How can a small helical protein cover a patch of greasy side chains while also accommodating the charges and exposed backbone around it? That is the problem posed by this site on gamma-aminobutyric acid receptor-associated protein-like 1.

The target sequence: MKFQYKEDHPFEYRKKEGEKIRKKYPDRVPVIVEKAPKARVPDLDKRKYLVPSDLTVGQFYFLIRKRIHLRPEDALFFFVNNTIPPTSATMGQLYEDNHEEDYFLYVAYSDESVYGK

The starting design, a 93-residue minibinder: SDDDREWLQSVMDVIILRVRMMIAGAESGEDFEKAIAFAKESEEKEEDEDVRRVARRLREGVRRKAKAASGKELAEAKRIFKAEVDEVFEEFQ

Here is the predicted structure of the unmutated complex.
């Protein structure tokens, strides 16, 4: 999956930041959230999210919906490694299973149930 | 001003969300008091002044709405408190 954050920041910069934030906030996980390609939903004004490990994916989903001002009837899907994560998983478990070598979890969002569509 | 500031917006958002969820899941007036207590605990625990200000605003706002919610059915009391919390969310974006 393509993330503008990776285009804007070289790997060594991202890794230093991820290591620092993980050490400073051990009960929280750093997440990069960006709109998927071709998605017909608003962009977020911020990409960087520091969330409690015990926050569920469903709770984080609600937070993102509020940040982009979606109506209740508007569809939204998350993608992690081209897969829709289960809403009952915690952000901590999702991070542990899917974080990259820079210590960030990367999440894309879309109005379509298929990434990049 | 520093990289921590961008991260701290989501910390504020999560505190607001957790108060909102406690209100949504409330079964009695005691559960609304628990939401106020959580906001107070967050204010005391957090070191960043902007995060503390959000927690304080939540505590004060939910407490202020207690009179309007008094005597209302549970669903209506929840709507009153959730509207206040949604105002805080918009205020601190």
């Amino acid at each position: 999956m393509k993330f503008q954050y990776k285009e804007d920041h070289p790997f060594e910069y991202r890794k230093k930041e991820g290591e620092k934030i993980r050490k400073k906030y051990p009960d929280r996980v750093p997440v990069i959230v960006e709109k998927a390609p071709k998605a017909r939903v608003p962009d977020l004004d911020k990409r960087k999210y520091l969330v409690p490990s015990d926050l569920t994916v469903g709770q984080f989903y609600f937070l993102i919906r509020k940040r982009i001002h979606l109506r209740p009837e508007d569809a939204l899907f998350f993608f992690v490694n081209n897969t829709i994560p289960p809403t009952s998983a915690t952000m901590g478990q999702l991070y542990e299973d899917n974080h990259e070598e820079d210590y960030f979890l990367y999440v894309a969002y879309s109005d379509e149930s298929v990434y990049g569509k | 001003s520093d990289d921590d500031r961008e991260w701290l917006q989501s910390v504020m958002d999560v505190i607001i969300l957790r108060v909102r969820m406690m209100i949504a899941g409330a079964e009695s007036g005691e559960d609304f008091e628990k939401a106020i207590a959580f906001a107070k605990e967050s204010e005391e625990k957090e070191e960043d002044e902007d995060v503390r200000r959000v927690a304080r605003r939540l505590r004060e706002g939910v407490r202020r709405k207690a009179k309007a919610a008094s005597g209302k059915e549970l669903a209506e009391a929840k709507r009153i408190f959730k509207a206040e919390v949604d105002e805080v969310f918009e205020e601190f974006q």

All structures and effects on binding here are computed, not measured, and reflect how a structure prediction model judges the interface. Each round mutates the template, the best binder so far.

Round 1. Binder D3 hydrogen-bonds to target Y13, while binder R18 touches target P52 and forms a salt bridge with D54. What do D3P and R18M do?

Prediction: Binding is expected to weaken. M18 reaches target L55, but the salt bridge and hydrogen bond disappear, and either loss could be responsible.

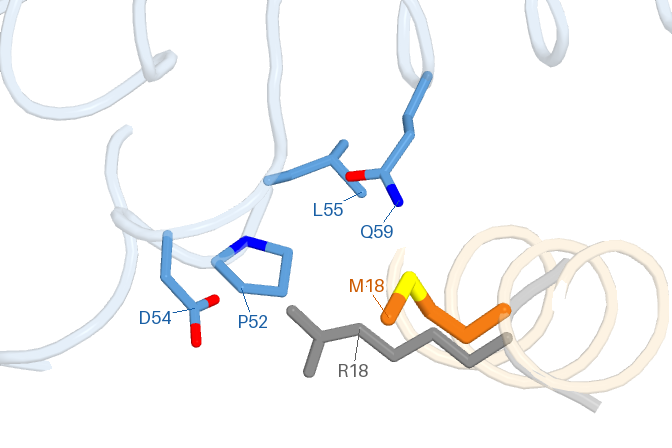
R18M beside target P52, D54 and L55, with the old side chain gray, the new one orange and target residues blue. These views use one predicted model apiece and draw its polar contacts as dashes; the text follows the consensus of the predictions, so the two can differ.

Round 2. Binder W7 nestles among target I21, P30, L50 and F104, while binder L17 and R20 touch target F62. What follows from W7Q, L17H and R20K?

Prediction: The variant is predicted to bind far more weakly. It cannot be placed reliably, so its contacts are unknown. Making two hydrophobic positions polar is a plausible cause.

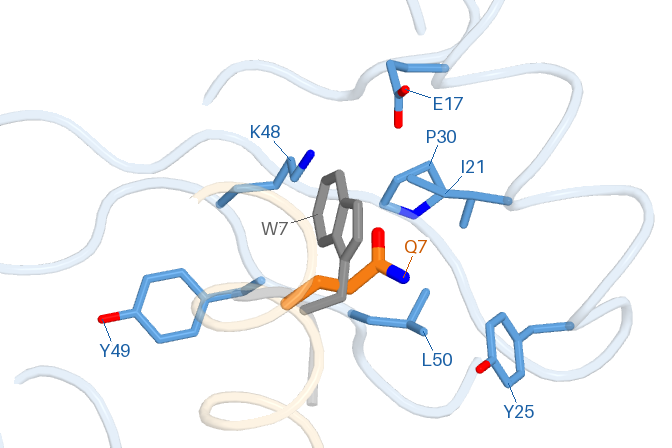
W7Q with target I21, P30 and L50.

Round 3. Binder E6 pairs with target K48, binder V14 touches target P52 and L55, and binder R20 meets target F62. How do E6Q, V14L and R20L fare?

Prediction: Predicted binding is essentially unchanged, and the template stays. Q6 hydrogen-bonds to the target backbone, L14 adds target V51 and L63, and L20 lies against target F62 and K66. These gains may offset the lost salt bridge.

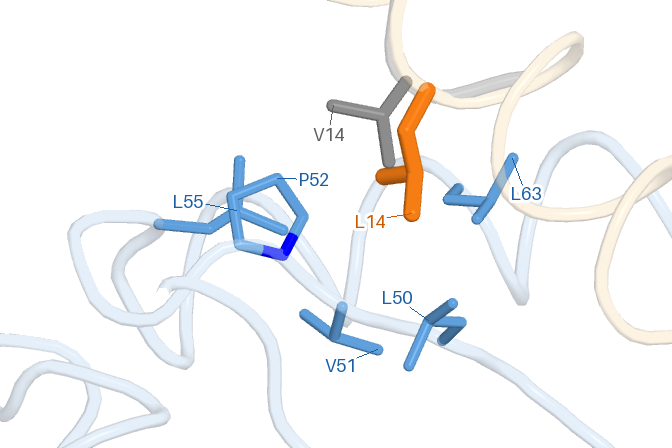
V14L among target V51, P52, L55 and L63.

Round 4. Binder V11 rests on target R28, and binder R20 touches target F62 near the similarly charged K66. What happens with V11I and R20Y?

Prediction: Predicted binding is improved, making this the template. I11 adds target Y25 and L50, while Y20 keeps target F62. Fuller packing, relief of charge repulsion, or both may help.

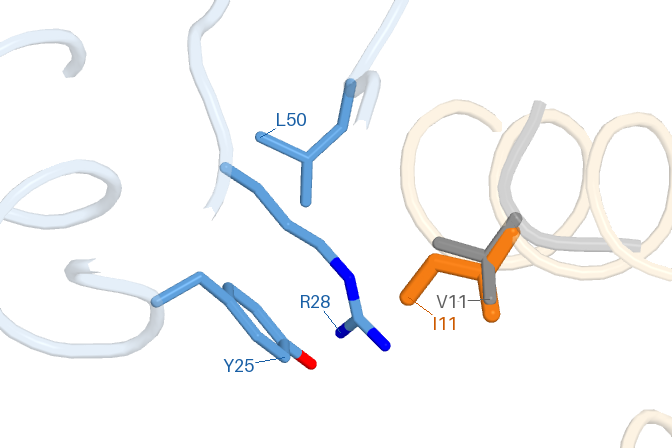
V11I beside target Y25, R28 and L50.

Round 5. Binder S70 sits in a loop without lasting target contact. What does S70E do?

Prediction: It is expected to enhance affinity and is carried forward. E70 makes no stable contact either. Binder L17 gains target L55 and binder M21 gains target F62, but the contacts do not explain how the mutation acts.

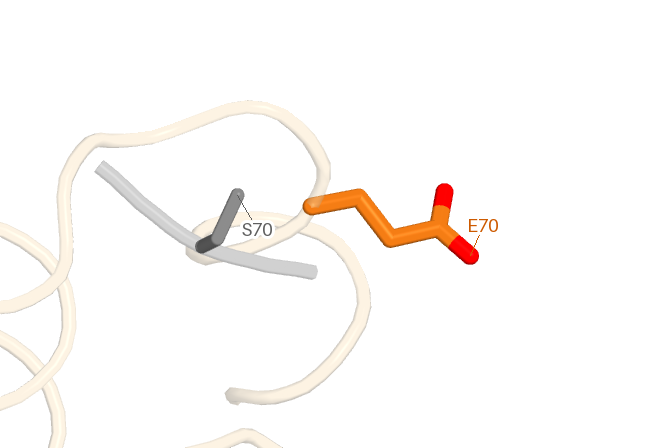
S70E, with the old binder laid onto the new pose and no target residue close enough to draw.

Round 6. Binder Q9 touches target K46, binder M21 meets target F62, and binder F89, in the fourth helix, contacts target K66 and R67. What comes of Q9M, M21Q and F89Y?

Prediction: Predicted binding is reduced. M9 only grazes target K46, Q21 touches target Q59 and F62, and Y89 keeps target K66. Binder L17 loses target L55 and Q59, suggesting looser hydrophobic packing.

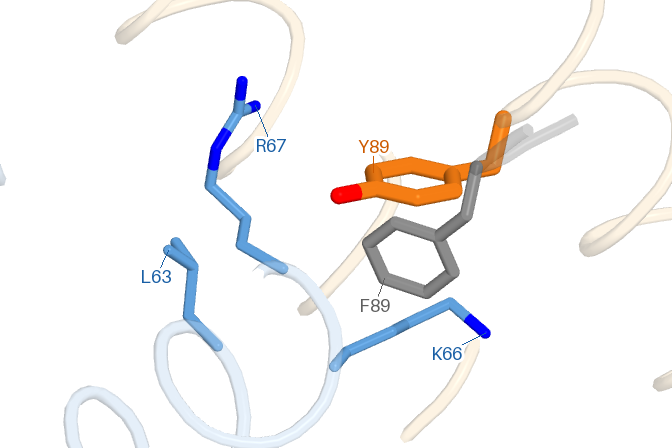
F89Y near target L63, K66 and R67.

Round 7. Binder L8 has no regular partner, binder L17 touches target L55, Q59, F62 and L63, and binder M21 meets target F62. How do L8I, L17V and M21L fare?

Prediction: The variant is predicted to bind more tightly and becomes the template. I8 brushes target Y25, V17 keeps target F62 and L63, and L21 covers target Q59 and F62. Binder Q93 gains a hydrogen bond to target R67. The reshaped hydrophobic face may fit better, though no mutation can be credited alone.

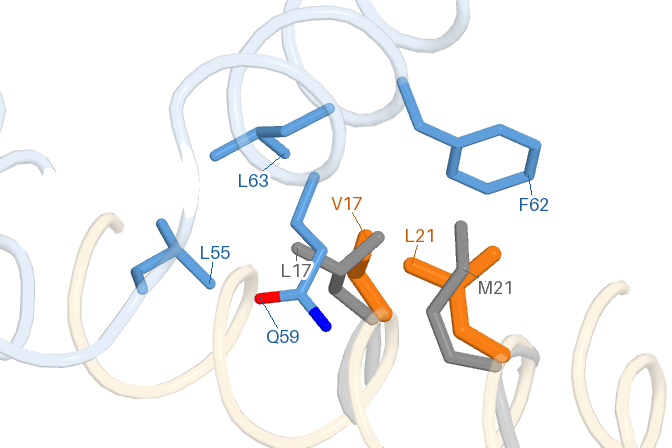
L17V and M21L with target L55, Q59, F62 and L63.

Round 8. Binder E6 and D86 form salt bridges with target K48 and K66, respectively. What is the effect of E6M and D86F?

Prediction: The pair is expected to reduce affinity. M6 still leans on target K48, while F86 finds no lasting partner. Nonpolar side chains probably suit these lysines poorly.

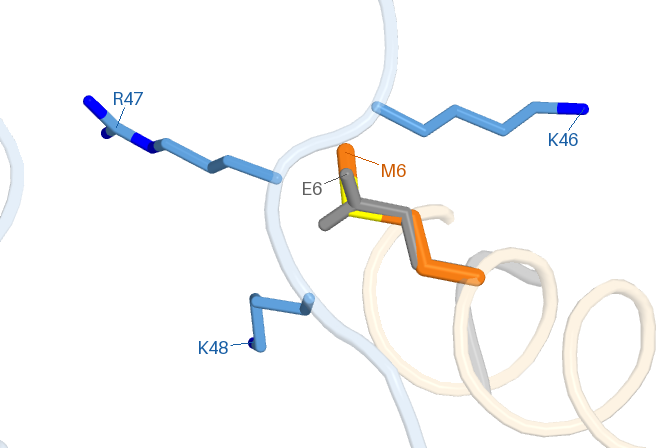
E6M beside target K46, R47 and K48.

Round 9. Binder W7 fills the pocket around target I21, P30 and F104, binder V14 touches target P52, and binder R18 pairs with target D54. What about W7M, V14F and R18Y?

Prediction: Predicted binding is sharply reduced. M7 loses much of the pocket, including target P30 and F104, although F14 gains contacts and Y18 hydrogen-bonds to target D54. An underfilled pocket and the missing salt bridge are plausible causes.

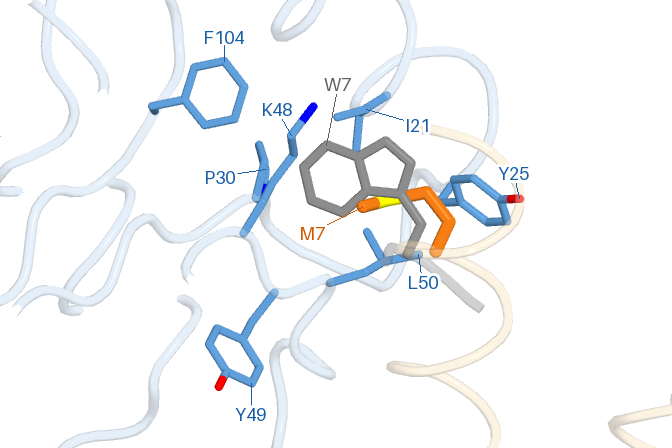
W7M among target I21, P30, L50 and F104.

Round 10. Binder D13 touches target L63 and forms a salt bridge with R67. What does D13W do?

Prediction: Expected affinity is about the same, so the template stays. W13 spreads across target K46, Y49, L63 and R67, perhaps trading charge pairing for packing of similar value.

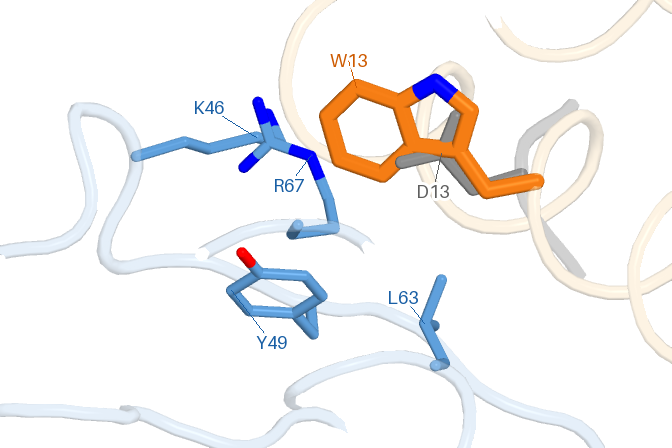
D13W with target K46, Y49, L63 and R67.

Round 11. Binder E6 and D13 pair with target K48 and R67, while binder S10 hydrogen-bonds to the backbone of target L50. What follows from E6D, S10P and D13P?

Prediction: Much weaker binding is predicted. The binder shifts, D6 scarcely reaches target K48, and both prolines touch target L63. Proline lacks serine's hydroxyl and a backbone NH, so lost hydrogen bonding and a distorted first helix are likely contributors.

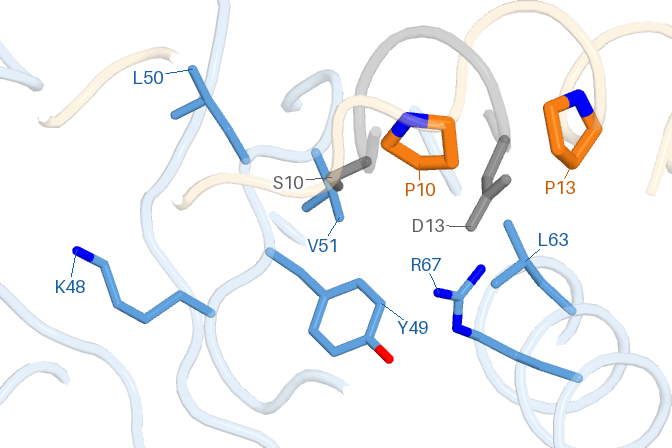
S10P and D13P near target Y49, L50, L63 and R67.

Round 12. Binder Y20 lies against target F62. How does Y20H fare?

Prediction: Predicted binding is effectively unchanged, and the template keeps Y20. H20 also touches target F62, so the smaller ring apparently suffices.

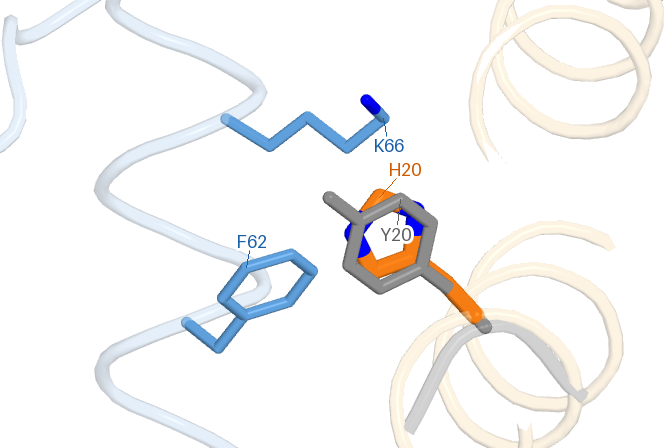
Y20H beside target F62 and K66.

Round 13. Binder I11 contacts target Y25, R28 and L50, and binder D86 pairs with target K66. What happens with I11R and D86N?

Prediction: They are expected to reduce affinity greatly. R11 hydrogen-bonds to target Y25 but loses L50 and brings positive charge near target R28, probably causing repulsion. N86 keeps only a hydrogen bond to target K66.

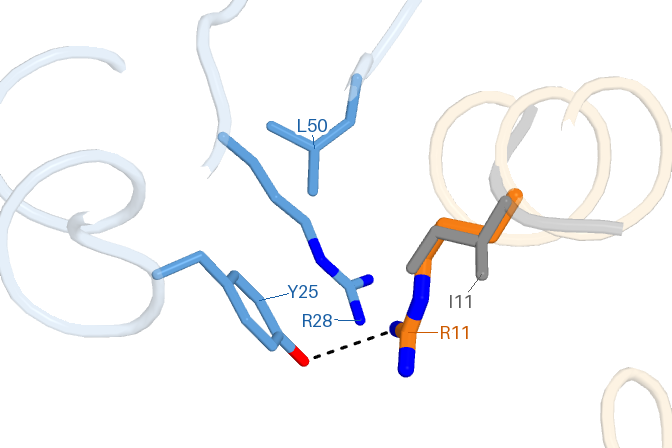
I11R with target Y25, R28 and L50.

Round 14. Binder V14 touches target P52, and binder V17 touches target F62 and L63. What do V14T and V17A do?

Prediction: The variant is predicted to bind more weakly. Those contacts persist and T14 adds target V51, while binder Q93 loses its hydrogen bond. A hydroxyl and a lone methyl may cover this greasy patch less well.

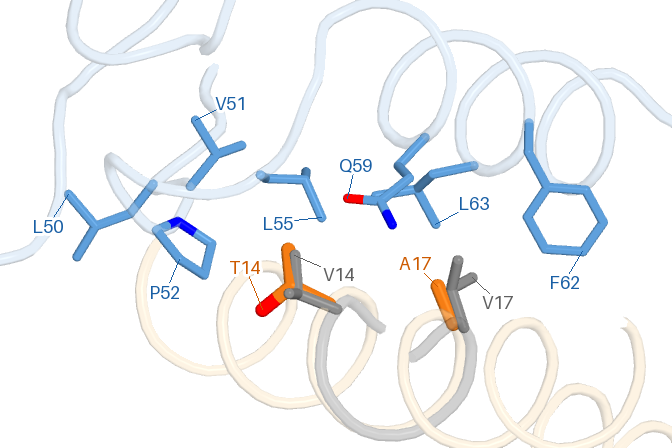
V14T and V17A among target V51, P52, F62 and L63.

Round 15. Binder S10 bonds to target L50's backbone, binder I11 meets target Y25, R28 and L50, and binder D13 pairs with target R67. What comes of S10V, I11Y and D13Q?

Prediction: Predicted binding is greatly reduced. V10 cannot make serine's hydrogen bond, Y11 exchanges target Y25 and L50 for P52, and Q13 hydrogen-bonds to target R67. The lost hold on target L50 may matter most.

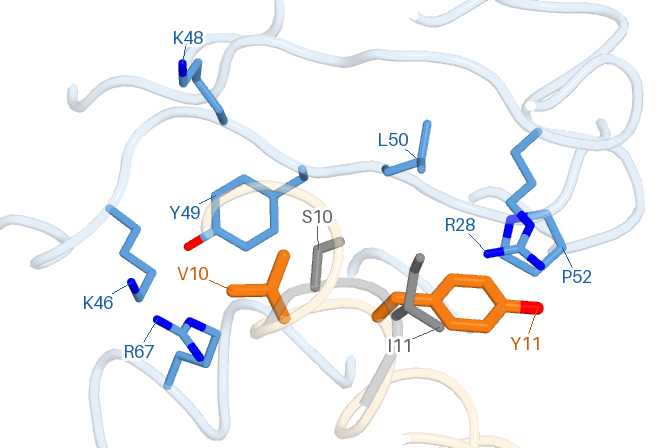
S10V and I11Y near target R28, Y49, L50 and P52.

Round 16. Binder E46, in a loop, and D86 form salt bridges with target R28 and K66, respectively. How do E46L and D86V fare?

Prediction: Lower affinity is expected. Each new side chain merely brushes the old partner, which suggests that these outlying charge pairs are useful, singly or together.

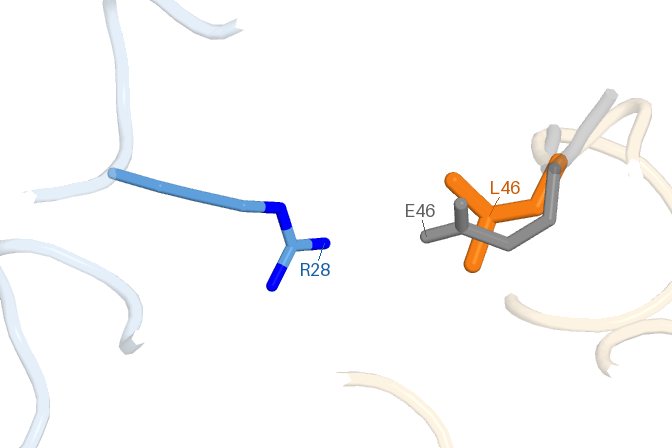
E46L beside target R28.

Round 17. Binder D3 bonds to target Y13 near the acidic E17, binder D3 and E6 both pair with target K48, and binder Y20 touches target F62. What about D3L, E6Q and Y20N?

Prediction: Predicted binding holds roughly level, and the template stays. L3 rests on target E17 and K48, Q6 hydrogen-bonds to target K48's backbone, and N20 keeps target F62. New packing and less repulsion from target E17 may balance the lost salt bridges.

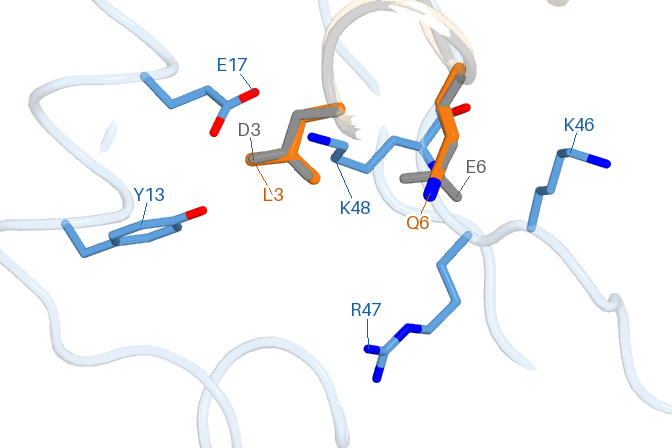
E6Q and D3L with target Y13, E17, K46 and K48.

Round 18. Binder S10 sits against target Y49 and bonds to L50's backbone, while binder E46 pairs with target R28. What is the effect of S10F and E46W?

Prediction: The variant is predicted to bind far more weakly. F10 reaches target V51, F60 and L63, and W46 lies on target R28, but both polar interactions vanish. Binder W7 and I11 also lose contacts, suggesting that the added bulk unseats them.

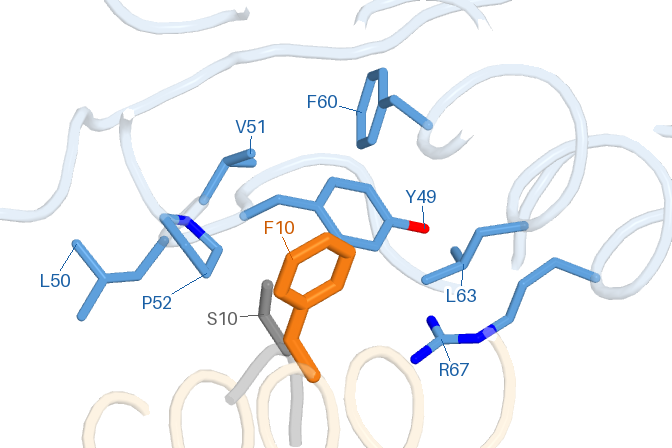
S10F among target Y49, L50, V51, F60 and L63.

The best design is the template from round 7, carrying L8I, V11I, L17V, R20Y, M21L and S70E. It is predicted to bind far more tightly than the start, with a confidently modelled interface.

Its sequence: SDDDREWIQSIMDVIIVRVYLMIAGAESGEDFEKAIAFAKESEEKEEDEDVRRVARRLREGVRRKAKAAEGKELAEAKRIFKAEVDEVFEEFQ

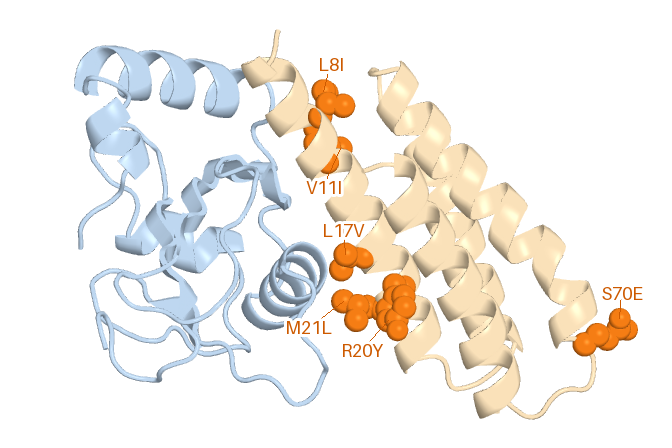
The whole final complex, with the target pale blue, the binder pale orange and side chains that differ from the start as orange spheres.

The predictions favor an interface carried by the binder's first helix, although most positions vary only in combination. They favor tryptophan at 7 in the pocket around target I21, P30 and F104, a small hydrogen-bonding serine at 10 against target L50's backbone, and isoleucine at 11. Medium aliphatic side chains at binder positions 14, 17 and 21 suit the patch formed by target P52, F62 and L63.

Around that core, they favor complementary charges, with binder R18, E46 and D86 facing target D54, R28 and K66, and glutamate or glutamine at binder position 6. Binder position 20 accepts several uncharged side chains, 13 accepts tryptophan, and glutamate at 70 is favored for unclear reasons. They argue against prolines in the first helix, smaller residues at 7, hydrophobic replacements at 10, positive charge at 11, and swapping the outlying acids at 46 and 86 for nonpolar side chains.